Target, a DUF721 domain-containing protein from a Candidatus Saccharibacteria bacterium (possibly a single domain of it): MTNSIADLLPKERFEEPSEVRIIKDFIWKNYQQTAKVSVHTTQIIIQVPSSALAGALRVHLHNLQQLCQTNKRLILRIGS

Starting nanobody (VHH): EVQLVESGGGLVQAGGSLRLSCVASGITLGGFGMAWYRQPPGNERDWVATIFSDIIRYADSVKGRFTVSRDNAKNTLYLQMNSLEPEDTATYYCWDLRHPIWGQGTLVTVSS

Modelled complex:
């Protein structure tokens, strides 16, 4: 009996950093919006499509830091 | 209207336990983000714990003593507090990360 294709591929072959995934999932689940997230040495940049979303996220930055287990500064930028 | 109502606070001896409840109305809790904060008398609010999906994070000062859970059927978030110390004395608040509103909170007083 042949195994499925999933059994032949390494798990987690192409995985985003966990911080990126957590922040994108948070924004999608709570706001049904997409964001560009990049992780740098001292900061994480969260690029959102509107000032309204940036304003909404500003009150949650501490919670996002804790969810990500990071001490990096979370920076909100407007742009796509 | 979205409302969060905390309850279960009271006076307890050091070493004791309490379970706090946060009942939500106007929204369904589900797997969305919720947090617990506390405000000691005369101090600013301190973060206690956050739950989002299957991820739960705790402040270092409460790890191993406090446990967050939720019961979606009862639309209720819980904070189980064990091994309480006088430094845990505070008004405790739950907070919905979708709708950043504060409730009235529930007072916990831990006496020696």
């Amino acid at each position: 009996m042949t195994n499925s294709i999933a059994d032949l591929l390494p798990k987690e072959r192409f995985e985003e950093p966990s911080e990126v995934r957590i922040i994108k999932d948070f924004i999608w689940k709570n706001y049904q919006q997409t964001a560009k997230v990049s992780v740098h040495t001292t900061q994480i940049i969260i690029q959102v499509p509107s000032s309204a979303l940036a304003g909404a996220l500003r009150v949650h930055l501490h919670n996002l830091q804790q969810l990500c287990q990071t001490n990096k500064r979370l920076i909100l930028r407007i742009g796509s | 209207e979205v409302q969060l109502v905390e309850s279960g606070g009271g006076l307890v001896q050091a070493g004791g336990s309490l379970r706090l409840s946060c009942v939500a109305s106007g929204i369904t809790l589900g797997g969305f983000g919720m947090a617990w904060y506390r405000q000691p008398p005369g101090n600013e609010r301190d973060w206690v714990a956050t739950i989002f999906s299957d991820i739960i994070r705790y402040a270092d000062s409460v790890k191993g003593r406090f446990t967050v859970s939720r019961d979606n059927a009862k639309n209720t978030l819980y904070l189980q507090m064990n091994s309480l110390e006088p430094e845990d004395t505070a008004t405790y608040y739950c907070w919905d990360l979708r709708h950043p509103i504060w409730g009235q909170g529930t007072l916990v007083t831990v006496s020696s």

The site is largely helical and spans two stretches of the target, Ile22 to Gln32 and Ala56 to Gln69. It mixes hydrophobic residues (Ile22, Phe26, Leu67) with polar ones (Lys29, Asn30, His60, Asn63, Gln66). The binder meets it with all three CDR loops and the framework residues Tyr37 and Trp47. Residues are numbered sequentially along each chain, not by an antibody scheme. Nothing here is measured in a laboratory: both the structures and the outcomes are computed.

The variant L97M with P100F, in CDR3, is predicted to be beneficial relative to the starting design. Met97 keeps the packing that Leu97 has against the target's Phe26, His60 and Asn63, along with the backbone hydrogen bond to His60. Pro100 only grazes the target's Val59 and His60, whereas Phe100 packs against both and reaches Ala56. The added hydrophobic contact may explain the gain, though neither mutation is tested alone. Both are carried into the running best.

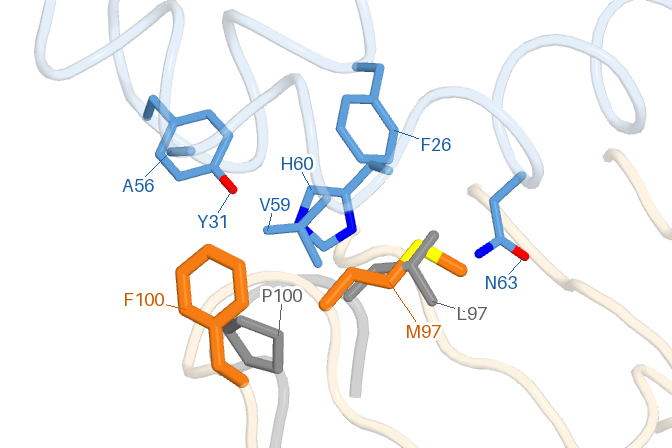
L97M and P100F near the target's Phe26, Val59 and His60, with old side chains in gray, new ones in orange and target residues in blue. In every panel, a dashed line is a polar contact in that particular model; only those that persist from model to model count as bonds in the text.

Combining T50A and R57N in CDR2 gives a large predicted loss. In the running best, Thr50 hydrogen-bonds to the target's Asn63 and packs against Asn63 and Leu67. Arg57 lies along the target's Gln66, Leu67 and Gln69, hydrogen-bonding to Gln69 and to the backbone of the other two. The variant has no reliable pose from which to read new contacts, but alanine lacks a hydroxyl and asparagine lacks arginine's reach.

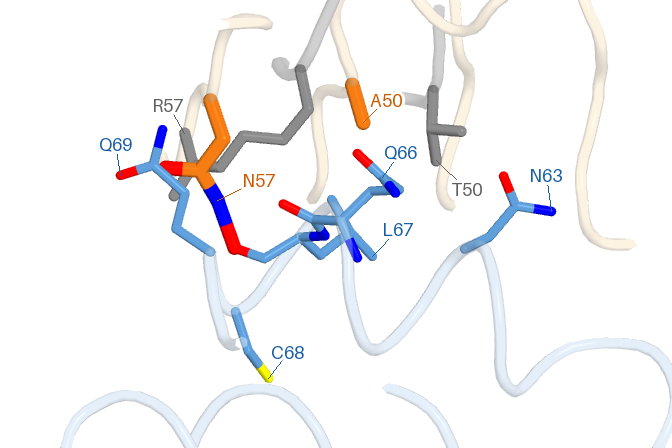
T50A and R57N beside the target's Asn63, Gln66, Leu67 and Gln69.

With F52D, the modelled interaction gets much weaker. The binder's Phe52 packs against the target's Asp25, Phe26, Lys29 and Leu67. Aspartate would put a negative charge beside two hydrophobic residues and near Asp25, which may be why the variant finds no dependable placement.

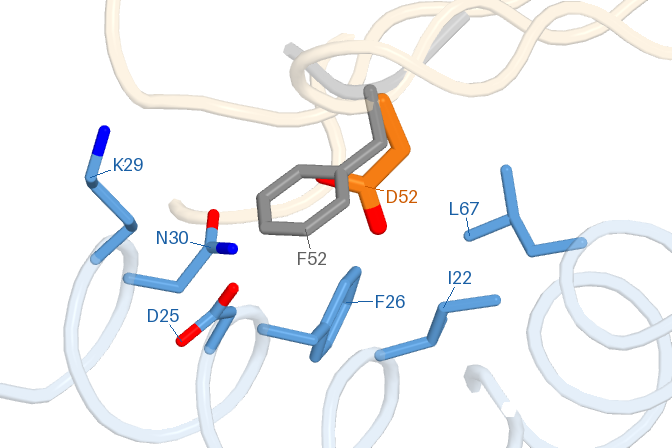
F52D laid onto the earlier design's pose, near the target's Asp25, Phe26, Lys29 and Leu67.

F100K is predicted to be strongly deleterious. It replaces the ring that rests on the target's Ala56, Val59 and His60 with a flexible, charged chain, and the pose becomes uncertain. This mostly nonpolar patch probably offers little to compensate a lysine for losing contact with water.

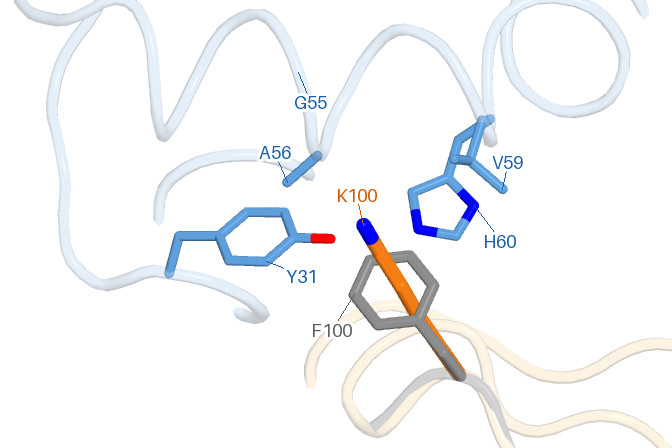
F100K laid onto the earlier design's pose, near the target's Ala56, Val59 and His60.

Pairing T50L with F100I makes the modelled interaction weaker. Leucine cannot reproduce the hydrogen bond from Thr50 to the target's Asn63, and isoleucine offers less flat surface than Phe100 to the patch around the target's Val59. Either could contribute, and the variant is not placed well enough to say.

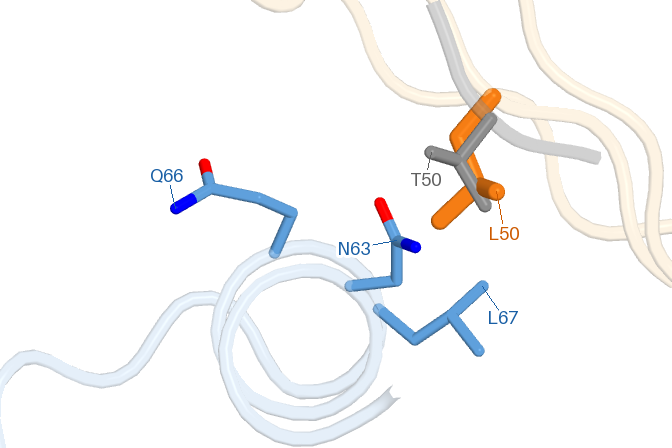
T50L beside the target's Asn63, Gln66 and Leu67.

A variant carrying S53Q and I55N shows a large predicted loss. The binder's Ser53 makes only marginal contact with the target's Lys29, while Ile55 packs against the target's Ile22 and Leu67. No trustworthy pose emerges. A polar amide seems a poor partner for those two aliphatic residues, although the larger side chain at position 53 may also matter.

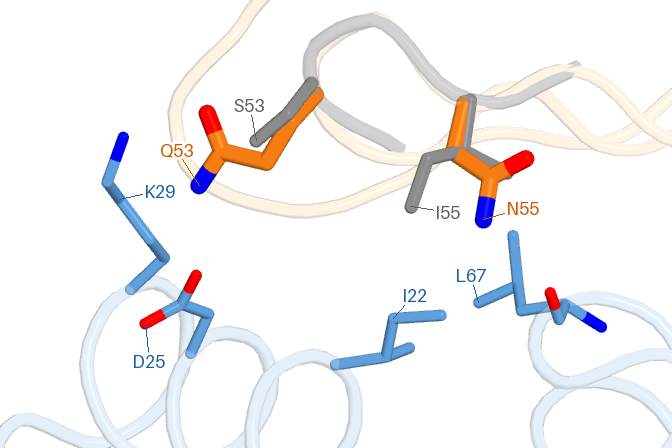
S53Q and I55N laid onto the earlier design's pose, near the target's Ile22, Lys29 and Leu67.

F52V together with S53G is predicted to be highly deleterious, leaving the binding position unresolved. Valine is hydrophobic but may be too short to cover the target's Phe26 and Leu67 as Phe52 does. Glycine at position 53 removes little direct contact, yet could loosen the CDR2 loop.

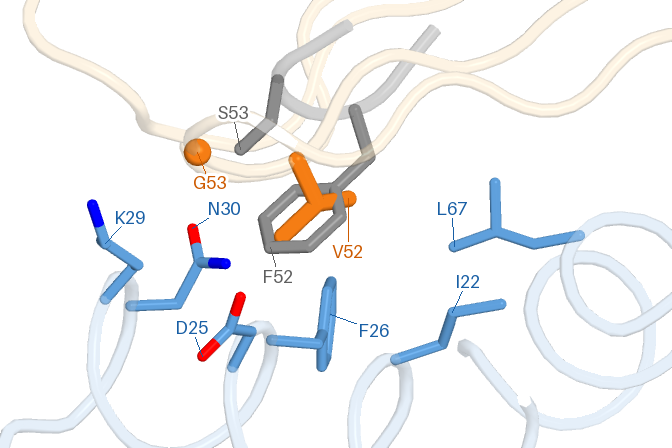
F52V and S53G near the target's Asp25, Phe26, Lys29 and Leu67.

Under R57T, the modelled interaction weakens sharply, and the binder has no clear placement. Threonine is probably too short to replace the hydrogen bonds from Arg57 to the target's Gln69 and to the backbone of Gln66 and Leu67. As a single mutation, it shows that losing this arginine can be enough for a large predicted loss.

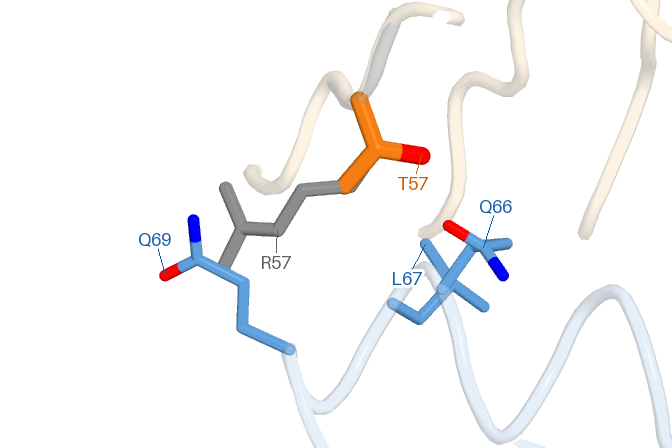
R57T laid onto the earlier design's pose, beside the target's Gln66, Leu67 and Gln69.

The mutation F52K brings a large predicted loss, with no reliable pose. Lysine might in principle pair with the target's Asp25, but it would also sit near Lys29 and give up the ring's packing against Phe26 and Leu67. Since aspartate fares similarly, this position appears to suit neither charge.

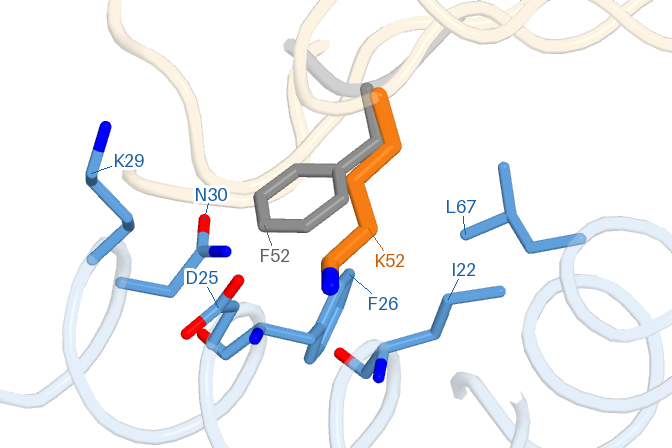
F52K laid onto the earlier design's pose, near the target's Asp25, Phe26, Lys29 and Leu67.

When I55R is combined with M97F, the modelled interaction is far weaker. Arginine brings a charge to where Ile55 meets the target's Ile22 and Leu67. A rigid phenylalanine may also fit less easily than Met97 among the target's Phe26, His60 and Asn63. The variant's contacts are uncertain, and the two effects cannot be separated.

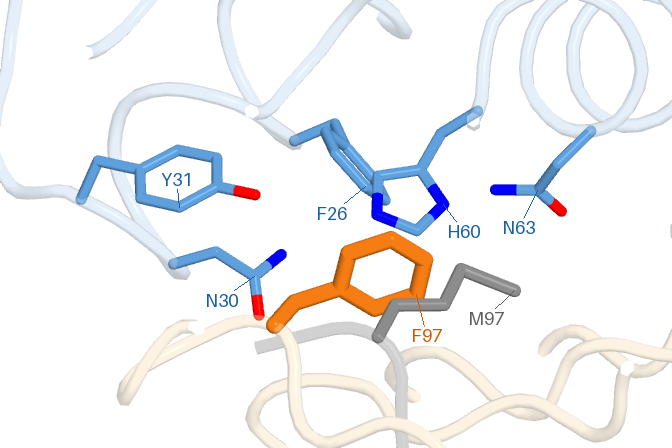
M97F among the target's Phe26, His60 and Asn63.

I55V with R98S is predicted to be strongly deleterious. Valine trims a carbon from the side chain facing the target's Ile22 and Leu67. Serine replaces Arg98, which packs against the target's Asn30 and hydrogen-bonds to its backbone and to Gln32. Both mutations plausibly remove contact, but no dependable pose shows which matters more.

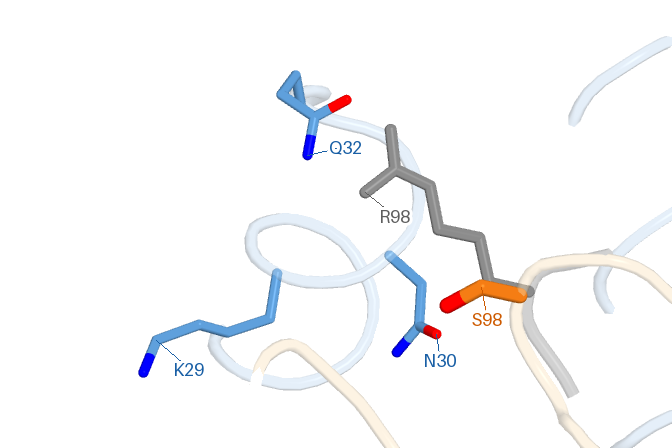
R98S laid onto the earlier design's pose, near the target's Lys29, Asn30 and Gln32.

G31D, in CDR1, yields a predicted gain. The binder's Gly31 has no side chain and hardly reaches the target's Lys29, whereas Asp31 packs against that lysine and forms a salt bridge with it. Charge complementarity is the likely reason, and the mutation joins Met97 and Phe100 in the running best.

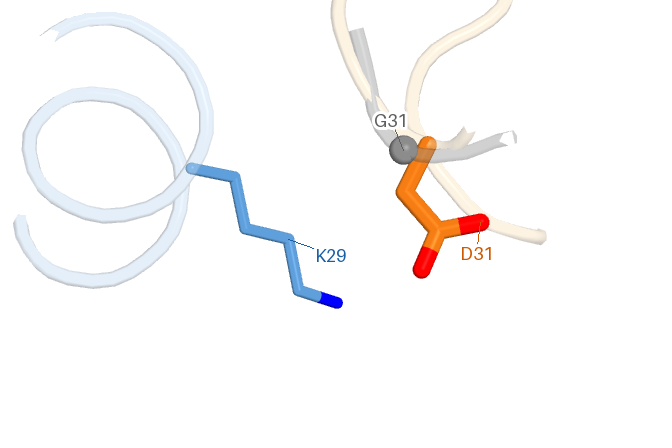
G31D beside the target's Lys29.

With F52I and S53G, the modelled interaction gets much weaker than that of the new running best, and the pose is again unclear. Isoleucine, like valine, branches close to the backbone and may fit poorly where Phe52 meets the target's Phe26 and Leu67. Both substitutions come with S53G, however, so the glycine could be responsible instead.

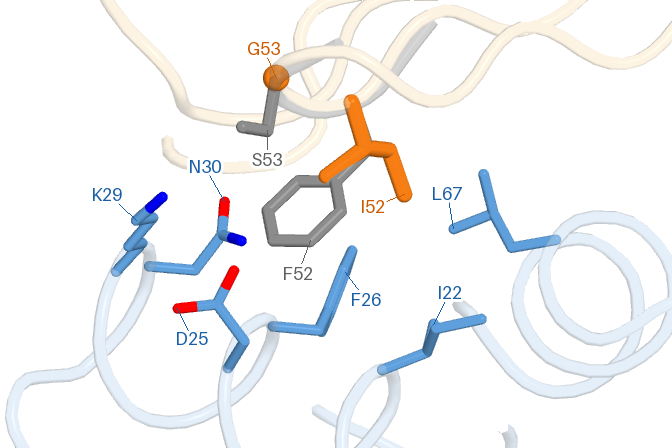
F52I and S53G laid onto the earlier design's pose, near the target's Phe26, Lys29 and Leu67.

F52D, now on the background containing Asp31, gives a large predicted loss. As before, the ring that packs against the target's Phe26 and Leu67 is gone and no convincing placement results. An acid near the target's Lys29 thus seems to help from binder position 31 but not from the more hydrophobic setting of position 52.

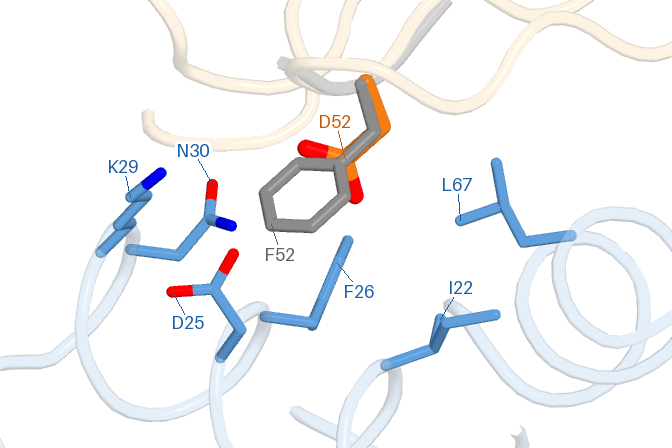
F52D laid onto the earlier design's pose, with the target's Asp25, Phe26, Lys29 and Leu67.

T50W is predicted to be highly deleterious and cannot be placed with confidence. It trades the small residue that hydrogen-bonds to the target's Asn63 for a bulky indole that may crowd Asn63 and Leu67. Alanine, leucine and tryptophan differ widely in size but all appear in weaker variants, which suggests that the hydroxyl of Thr50 matters.

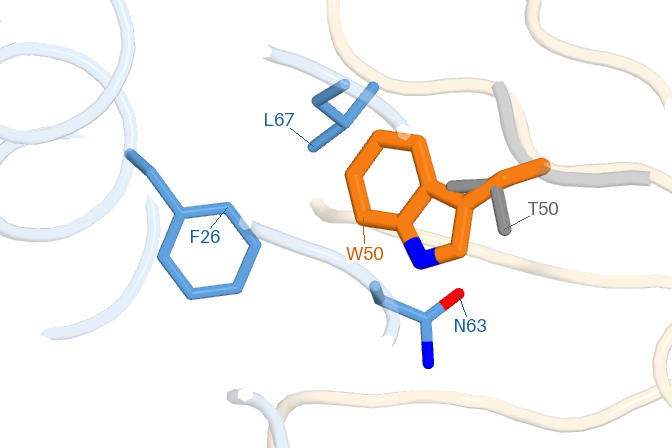
T50W laid onto the earlier design's pose, near the target's Phe26, Asn63 and Leu67.

The pair F52L and I55L makes the modelled interaction stronger. Leu52 keeps the contacts of Phe52 with the target's Phe26, Lys29 and Leu67 but drops the one with Asp25, and Leu55 meets the target's Ile22 and Leu67 just as Ile55 does. Elsewhere, the binder's Phe32 now packs against the target's Asn30, and Arg98 regains a hydrogen bond to that residue's backbone. The mutated positions add no new partners, so their contacts do not explain the gain, though a small shift in seating might. Both mutations are kept, and they show that position 52 need not be aromatic.

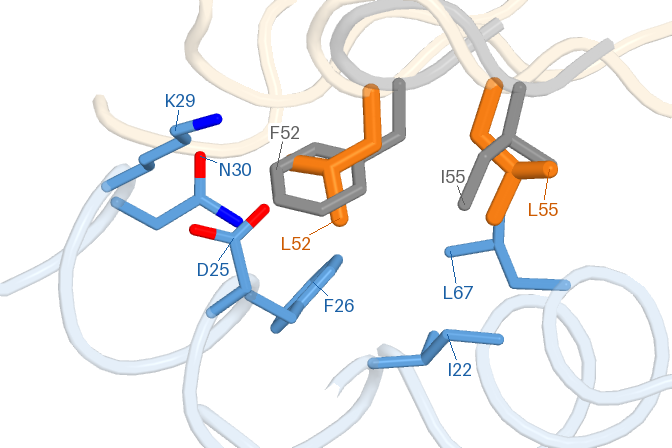
F52L and I55L near the target's Ile22, Phe26, Lys29 and Leu67.

The best design overall carries G31D, F52L, I55L, L97M and P100F. It is predicted to be far better than the start, with moderate confidence in the modelled interface. In this complex, Asp31 still packs against the target's Lys29, although the salt bridge is no longer seen, and Ser53 hydrogen-bonds to the same lysine.

Final sequence: EVQLVESGGGLVQAGGSLRLSCVASGITLGDFGMAWYRQPPGNERDWVATILSDLIRYADSVKGRFTVSRDNAKNTLYLQMNSLEPEDTATYYCWDMRHFIWGQGTLVTVSS

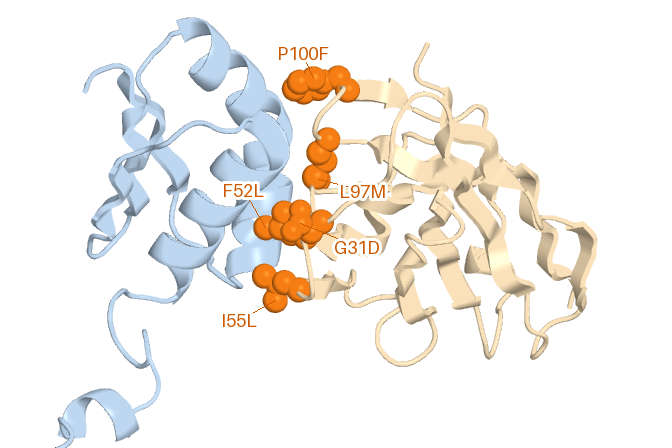
The whole final complex, with the target in pale blue, the binder in pale orange and side chains that differ from the start as orange spheres.

The predictions favor a binder that covers the target's hydrophobic residues with nonpolar side chains and supplies hydrogen bonds around them. Leucines at binder positions 52 and 55 suit the patch formed by the target's Ile22, Phe26 and Leu67. Met97 fits against the target's Phe26 and His60, and Phe100 covers its Tyr31, Ala56, Val59 and His60. Among polar contacts, the predictions favor Thr50 facing the target's Asn63, the long Arg57 reaching its Gln66 to Gln69, and an aspartate at position 31 beside its Lys29. They argue against either charge at position 52, lysine at 100, a bulky residue at 50 and a short one at 57. Polar or smaller residues at 55, valine or isoleucine at 52, replacement of Ser53 or Arg98, and phenylalanine at 97 also look unfavorable, but that evidence comes only from paired mutations.